User: The target is FAD assembly factor SdhE from Elstera: MTDDLTTRRKRILFQARHRGTKEADLLIGRFVEAHLDGFSVAELDALEAVMAEQDLDLVAWIIGGVTPPEASNTPMLARIIAHHRAA

The starting nanobody, numbered sequentially, is: QVQLQESGGGLVQAGGSLRLSCAVSGSISSLYLVDWYRQAPGKQRELVASLFRGGDTFYADSVKGRFTITRDNAKNTVYLQMNSLKPEDTAVYYCHARRLPRGGGYPPSYYWGQGTQVTVSS

Predicted complex (target, then binder):
């Protein structure tokens, strides 16, 4: 791998903190702050795919106990849910 | 499926300007994100600028205030306007795009252009 991920990580962090929904900002922002520096390129790709979901859906899945549909029920989303539950 | 072709690179003196173009074959509206990356000789490739489908932008600290990323949907093209160029901006610049499956699922599709050389002389 030849990429410098510094700016990409900064972009992801900024977007995690500025989603426009208070609940989503806190849920996604806290997870990203805790884990982002350790993520591989594949993990960054997976994280950004989760971050592209609608805020209402993310809040429902992470704190509302709603089971995500199969297409959205990814290992990265599961990590975010587990992070929330451990906090 | 989606192909990206960069153009607009060249040789320019420090302080000058260039505009890079990334022509998208296929529907530009299907792209969640279009980026410019660059790779200088002996350096790792780095993100320079991003444009999201909704219009939000993000820039590397080293180019903020000097570079502007824009989109022309009618021309199916993304631009990088580079002003106040410095010798450290010398690099091959790559257009990069991400398309998400419907509903934002995993995995995303990624596309790279072939690159265009920008050389800034002191």

All structures and binding effects here are computed rather than measured.

What does Y32→L + F58→Y do to the nanobody?

Advisor: The predicted effect is negative. In CDR1, Y32 rests against target A52, which leucine hardly reaches. In CDR2, tyrosine keeps F58's contacts with target K10, R11 and F14 but loses T7. Either loss could matter, and the starting design remains the current lead.

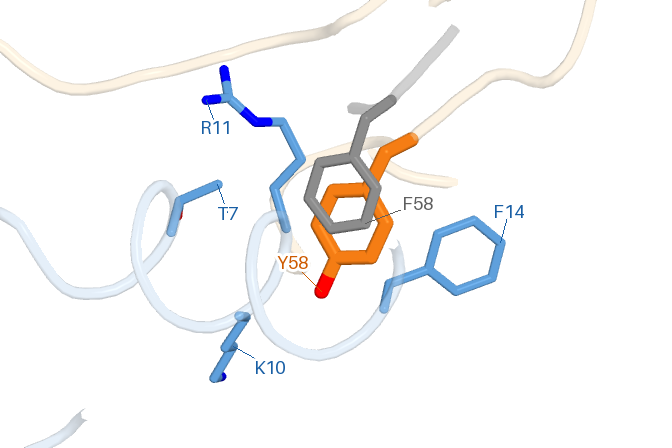
F58→Y, with the old side chain gray, the new one orange, and target T7, K10, R11 and F14 blue. Each close-up shows one of several predicted models, with close polar atoms joined by dashes; the text goes by what most predictions agree on, which may be fewer bonds.

User: What about F58→Y + R98→K?

Advisor: This is also predicted to be negative. Y58 again loses target T7. In CDR3, lysine keeps the salt bridge to target E48 and adds one to D45, but lies near both R8 and R11, whose positive charges may offset that gain.

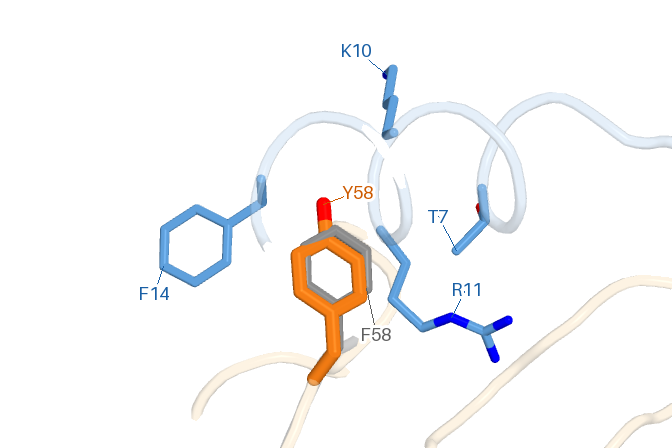
F58→Y beside target T7, K10, R11 and F14.

User: And S50→V + G103→N?

Advisor: The predicted effect is strongly negative, with no reliable binding pose. Valine lacks the hydroxyl that CDR2's S50 uses to hydrogen-bond to target R11. CDR3's G103 only grazes target S72, though replacing it could restrict the loop.

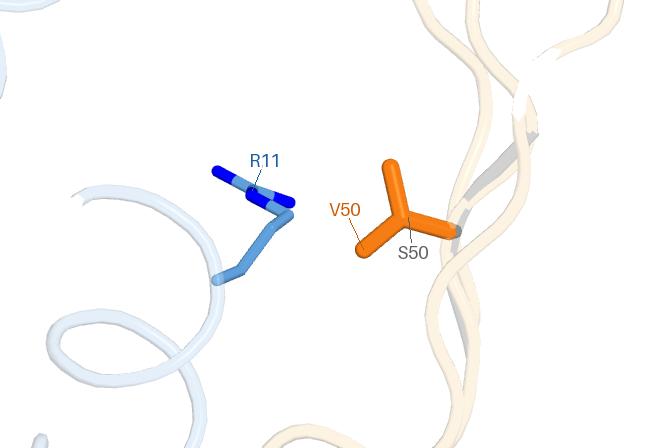
S50→V overlaid on the earlier pose, beside target R11.

User: How does D35→W + G105→L fare?

Advisor: It comes out strongly negative, and the modelled placement is uncertain. Tryptophan puts a bulky neutral ring where CDR1's D35 forms a salt bridge with target R11. That seems costlier than altering G105's faint contacts in CDR3, but the mutations aren't separated.

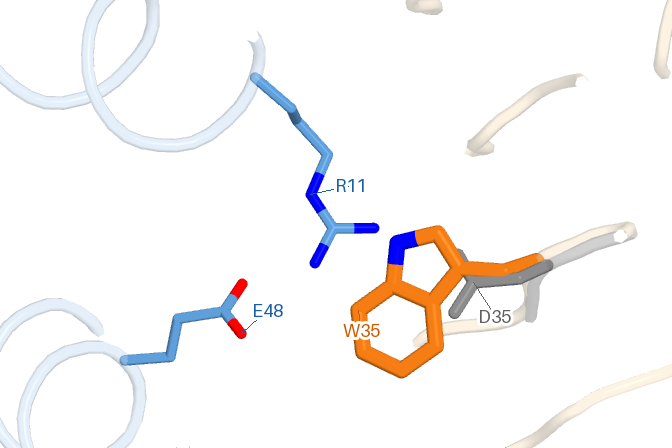
D35→W overlaid on the earlier pose, near target R11 and E48.

User: What happens with F58→M + R98→L?

Advisor: The prediction is strongly negative, without a dependable pose. The binder gives up both an aromatic ring against the target helix carrying R11 and a salt bridge to target E48. This candidate alone cannot apportion the blame.

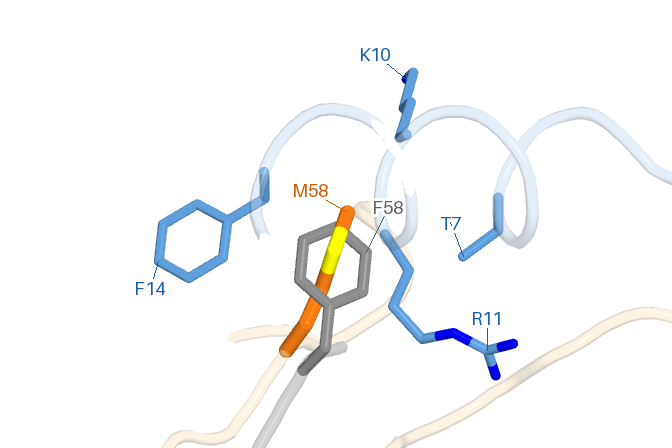
F58→M with target T7, K10, R11 and F14.

User: And R98→L + P101→R?

Advisor: The predicted effect is positive, making this the current lead. L98 still lies against target E48, without placing a positive charge near R8. Further along CDR3, where proline had no stable contact, R101 forms a salt bridge with target E53 and hydrogen bonds to S72 and the A71 backbone. Both mutations may help, and L98's presence here casts suspicion on M58 in the previous candidate.

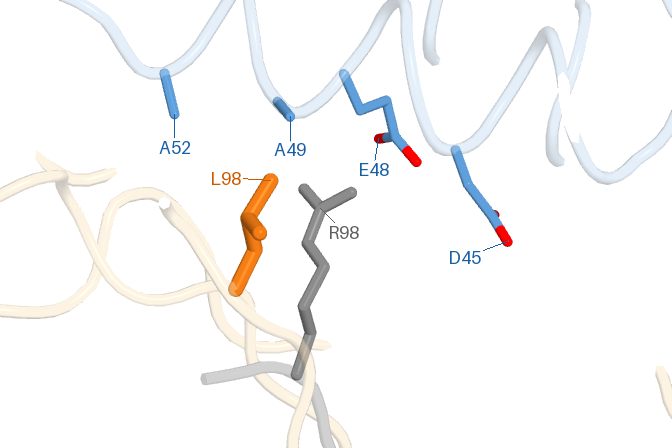
R98→L among target D45, E48, A49 and A52.

User: What does Y32→S + D35→L + D56→E do?

Advisor: Its predicted effect is strongly negative, and no convincing pose emerges. Serine is probably too short to replace Y32 against target Q15, M51 and A52, while leucine cannot form D35's salt bridge to target R11. CDR2's D56 had only brushed target H18.

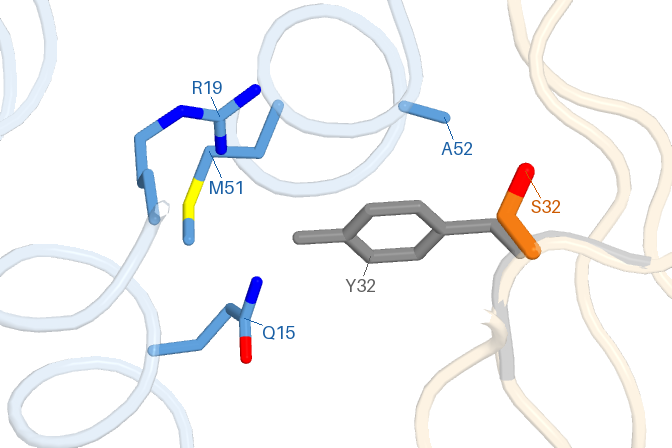
Y32→S overlaid on the earlier pose, with target Q15, R19, M51 and A52.

User: How about L33→M + Y106→S?

Advisor: This is predicted to be positive, and both mutations join the current lead. In CDR1, L33 scarcely reaches target R11, whereas the longer, flexible methionine settles against it, a plausible source of the gain. Neither residue at CDR3 position 106 makes a lasting contact in this comparison.

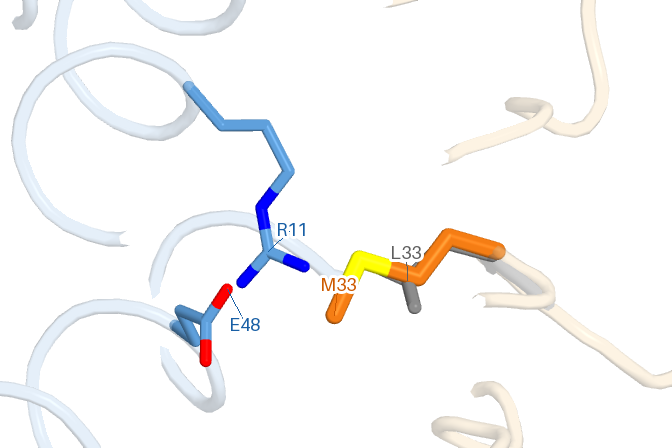
L33→M beside target R11 and E48.

User: And S50→E + F58→V?

Advisor: The effect is strongly negative in the prediction, leaving the pose unresolved. Glutamate might seem suited to target R11, but could crowd a spot where the small S50 already hydrogen-bonds. Valine also offers less surface than F58 to cover target K10, R11 and F14.

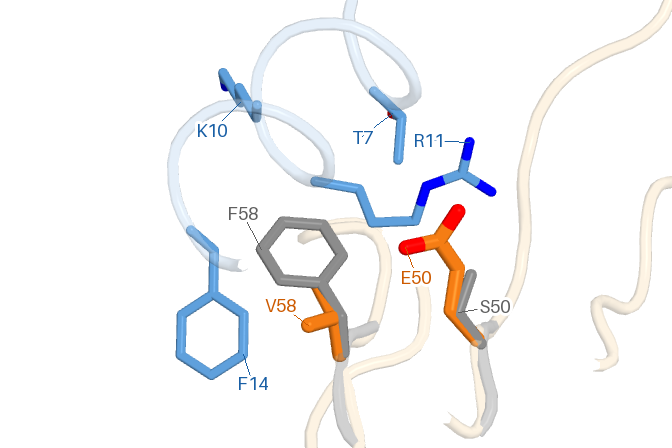
S50→E + F58→V overlaid on the earlier pose, with target T7, K10, R11 and F14.

User: What comes of M33→L + L100→Y?

Advisor: A negative effect is predicted. Restoring leucine loosens the contact with target R11, while CDR3 position 100 only skims the target with either side chain. This supports a role for M33 without isolating it.

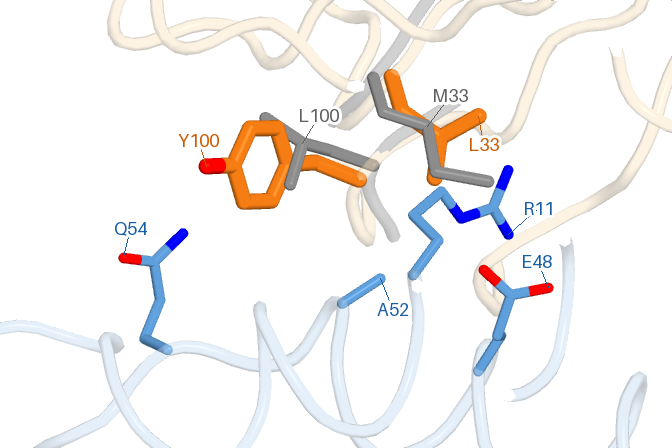
M33→L + L100→Y with target R11, E48, A52 and Q54.

User: What about Y32→V + D35→K?

Advisor: The prediction is strongly negative, with no trustworthy pose. Valine removes the binder's ring from target Q15, M51 and A52. Lysine reverses the charge facing target R11, probably turning attraction into repulsion.

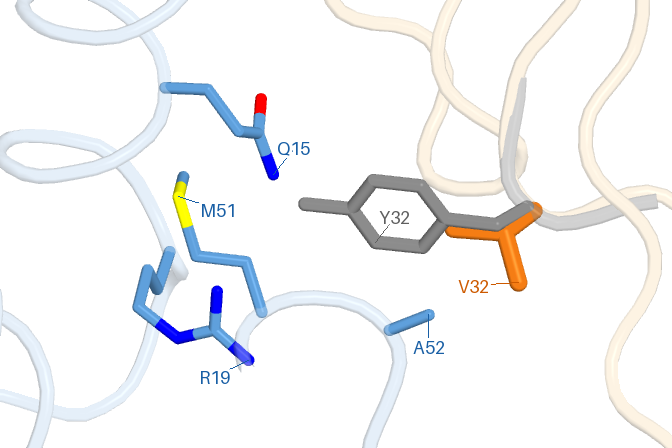
Y32→V overlaid on the earlier pose, near target Q15, R19, M51 and A52.

User: And Y32→V + D56→S?

Advisor: Here the predicted effect is negative. V32 keeps target A52 but loses M51 and the hydrogen bond to Q15, and S56 gives up only marginal contacts. Since this candidate shares V32 with the previous one, the larger setback there points to D35→K.

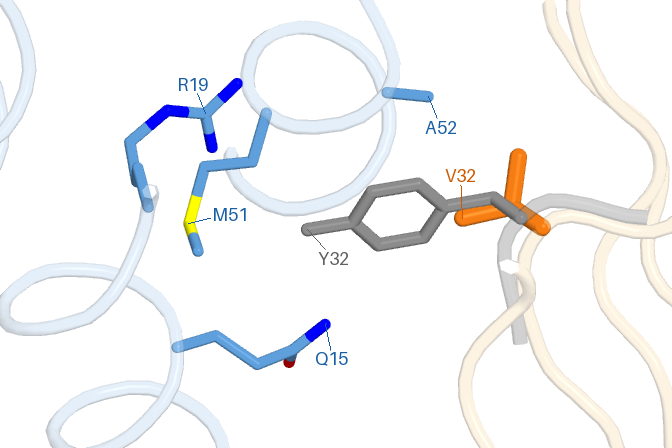
Y32→V with target Q15, R19, M51 and A52.

User: How does Y32→G + S50→G + F52→L do?

Advisor: Its predicted effect is strongly negative. The glycines remove Y32's contacts and S50's hydrogen bond to target R11, and binder M33 also loses its contact with R11. In CDR2, L52 retains F52's contacts with target R11, F14 and Q15, so the glycines are the likelier cause.

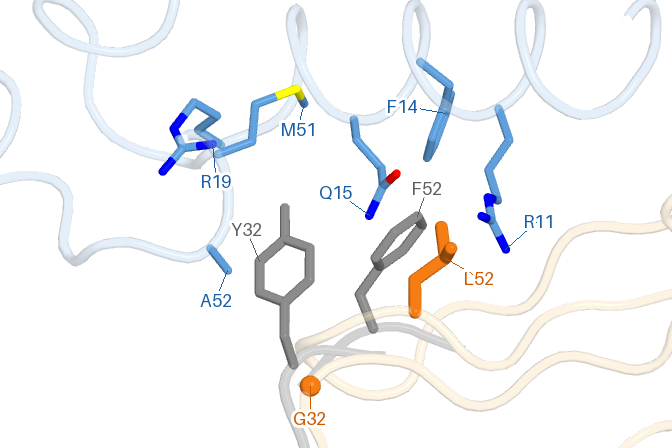
Y32→G + F52→L with target R11, F14, Q15, M51 and A52.

User: What about G104→P + Y110→F?

Advisor: The prediction is positive, so this CDR3 pair enters the current lead. F110 stays against target D45 but loses tyrosine's hydrogen bonds to R8 and E48. P104 just brushes target A71, where glycine had no regular contact, and framework L47 gains contact with target R8. Proline may stiffen the loop, but the contacts don't readily explain the gain.

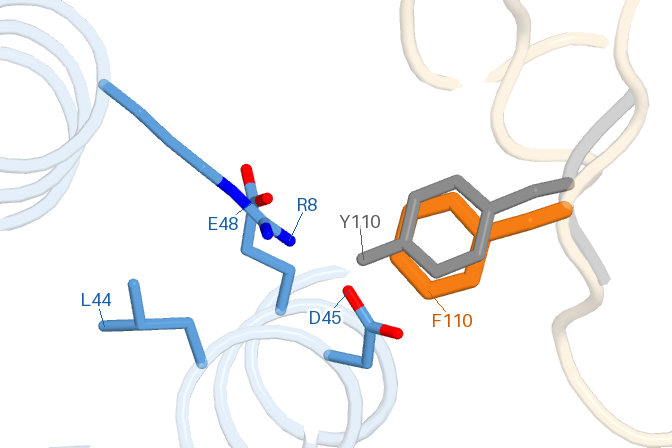
Y110→F near target R8, L44, D45 and E48.

User: And G54→N + D56→N + G105→R?

Advisor: The predicted effect is positive, and all three are carried forward. None of these positions had a persistent contact in the preceding lead. Now N56 lies against target F14 and hydrogen-bonds to Q15 and the H18 backbone, perhaps because its amide can donate hydrogen bonds, unlike aspartate's carboxylate. R105 forms a salt bridge with target E70, while CDR2's N54 touches the target only lightly. Binder R101 also gains a salt bridge to target D57, so no single mutation can take the credit.

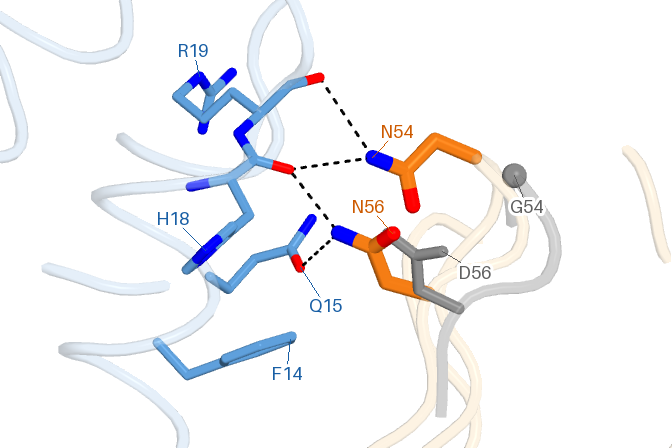
G54→N + D56→N beside target F14, Q15, H18 and R19.

User: What does Y32→H + M33→G + P107→V do?

Advisor: A strongly negative effect is predicted. H32 keeps target A52 but loses the hydrogen bond to M51's backbone, G33 leaves target R11, and CDR3's V107 barely reaches target A71, where proline rested. Binder N56 also loses contacts with target F14 and Q15, suggesting that the disruption spreads.

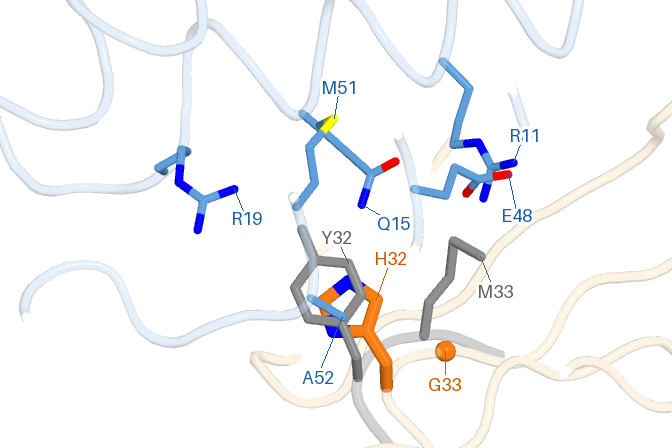
Y32→H + M33→G with target R11, Q15, E48, M51 and A52.

User: Which design is best overall, and what does this target want?

Advisor: The candidate that added G54→N + D56→N + G105→R is best, and is predicted to be far better than the start. It also carries L33→M + R98→L + P101→R + G104→P + Y106→S + Y110→F.

Its sequence is: QVQLQESGGGLVQAGGSLRLSCAVSGSISSLYMVDWYRQAPGKQRELVASLFRNGNTFYADSVKGRFTITRDNAKNTVYLQMNSLKPEDTAVYYCHALRLRRGPRSPPSFYWGQGTQVTVSS

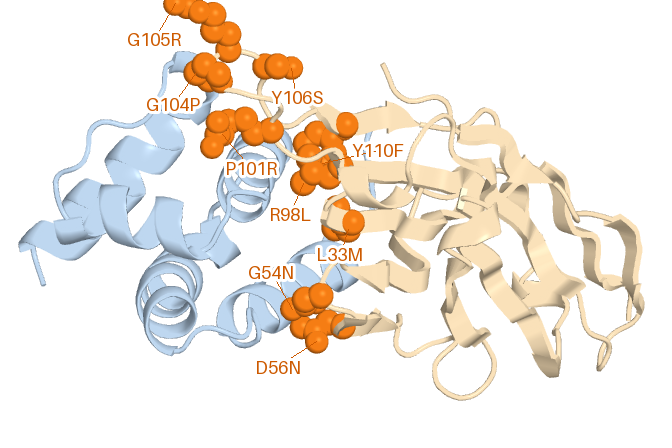
The final complex, with the target pale blue, the binder pale orange and mutated side chains as orange spheres.

The predictions favor surrounding target R11 with an acidic D35, a small hydrogen-bonding S50, and nonpolar M33, L47, F52 and F58. Nearby, they favor tyrosine at binder position 32 against target M51 and A52, and an amide at 56 for target Q15 and H18.

In CDR3, the favored design has leucine at 98 against target E48, with arginines at 101 and 105 reaching the target's acidic E53, D57 and E70. Framework Q44 and R45 meet the target's N-terminus, and D61 pairs with target K10, though these positions were never varied.

Because the mutations came in groups, these individual preferences are inferences. The predictions argue against removing or reversing the charge at binder position 35, replacing S50 or F58, and shrinking Y32 or M33.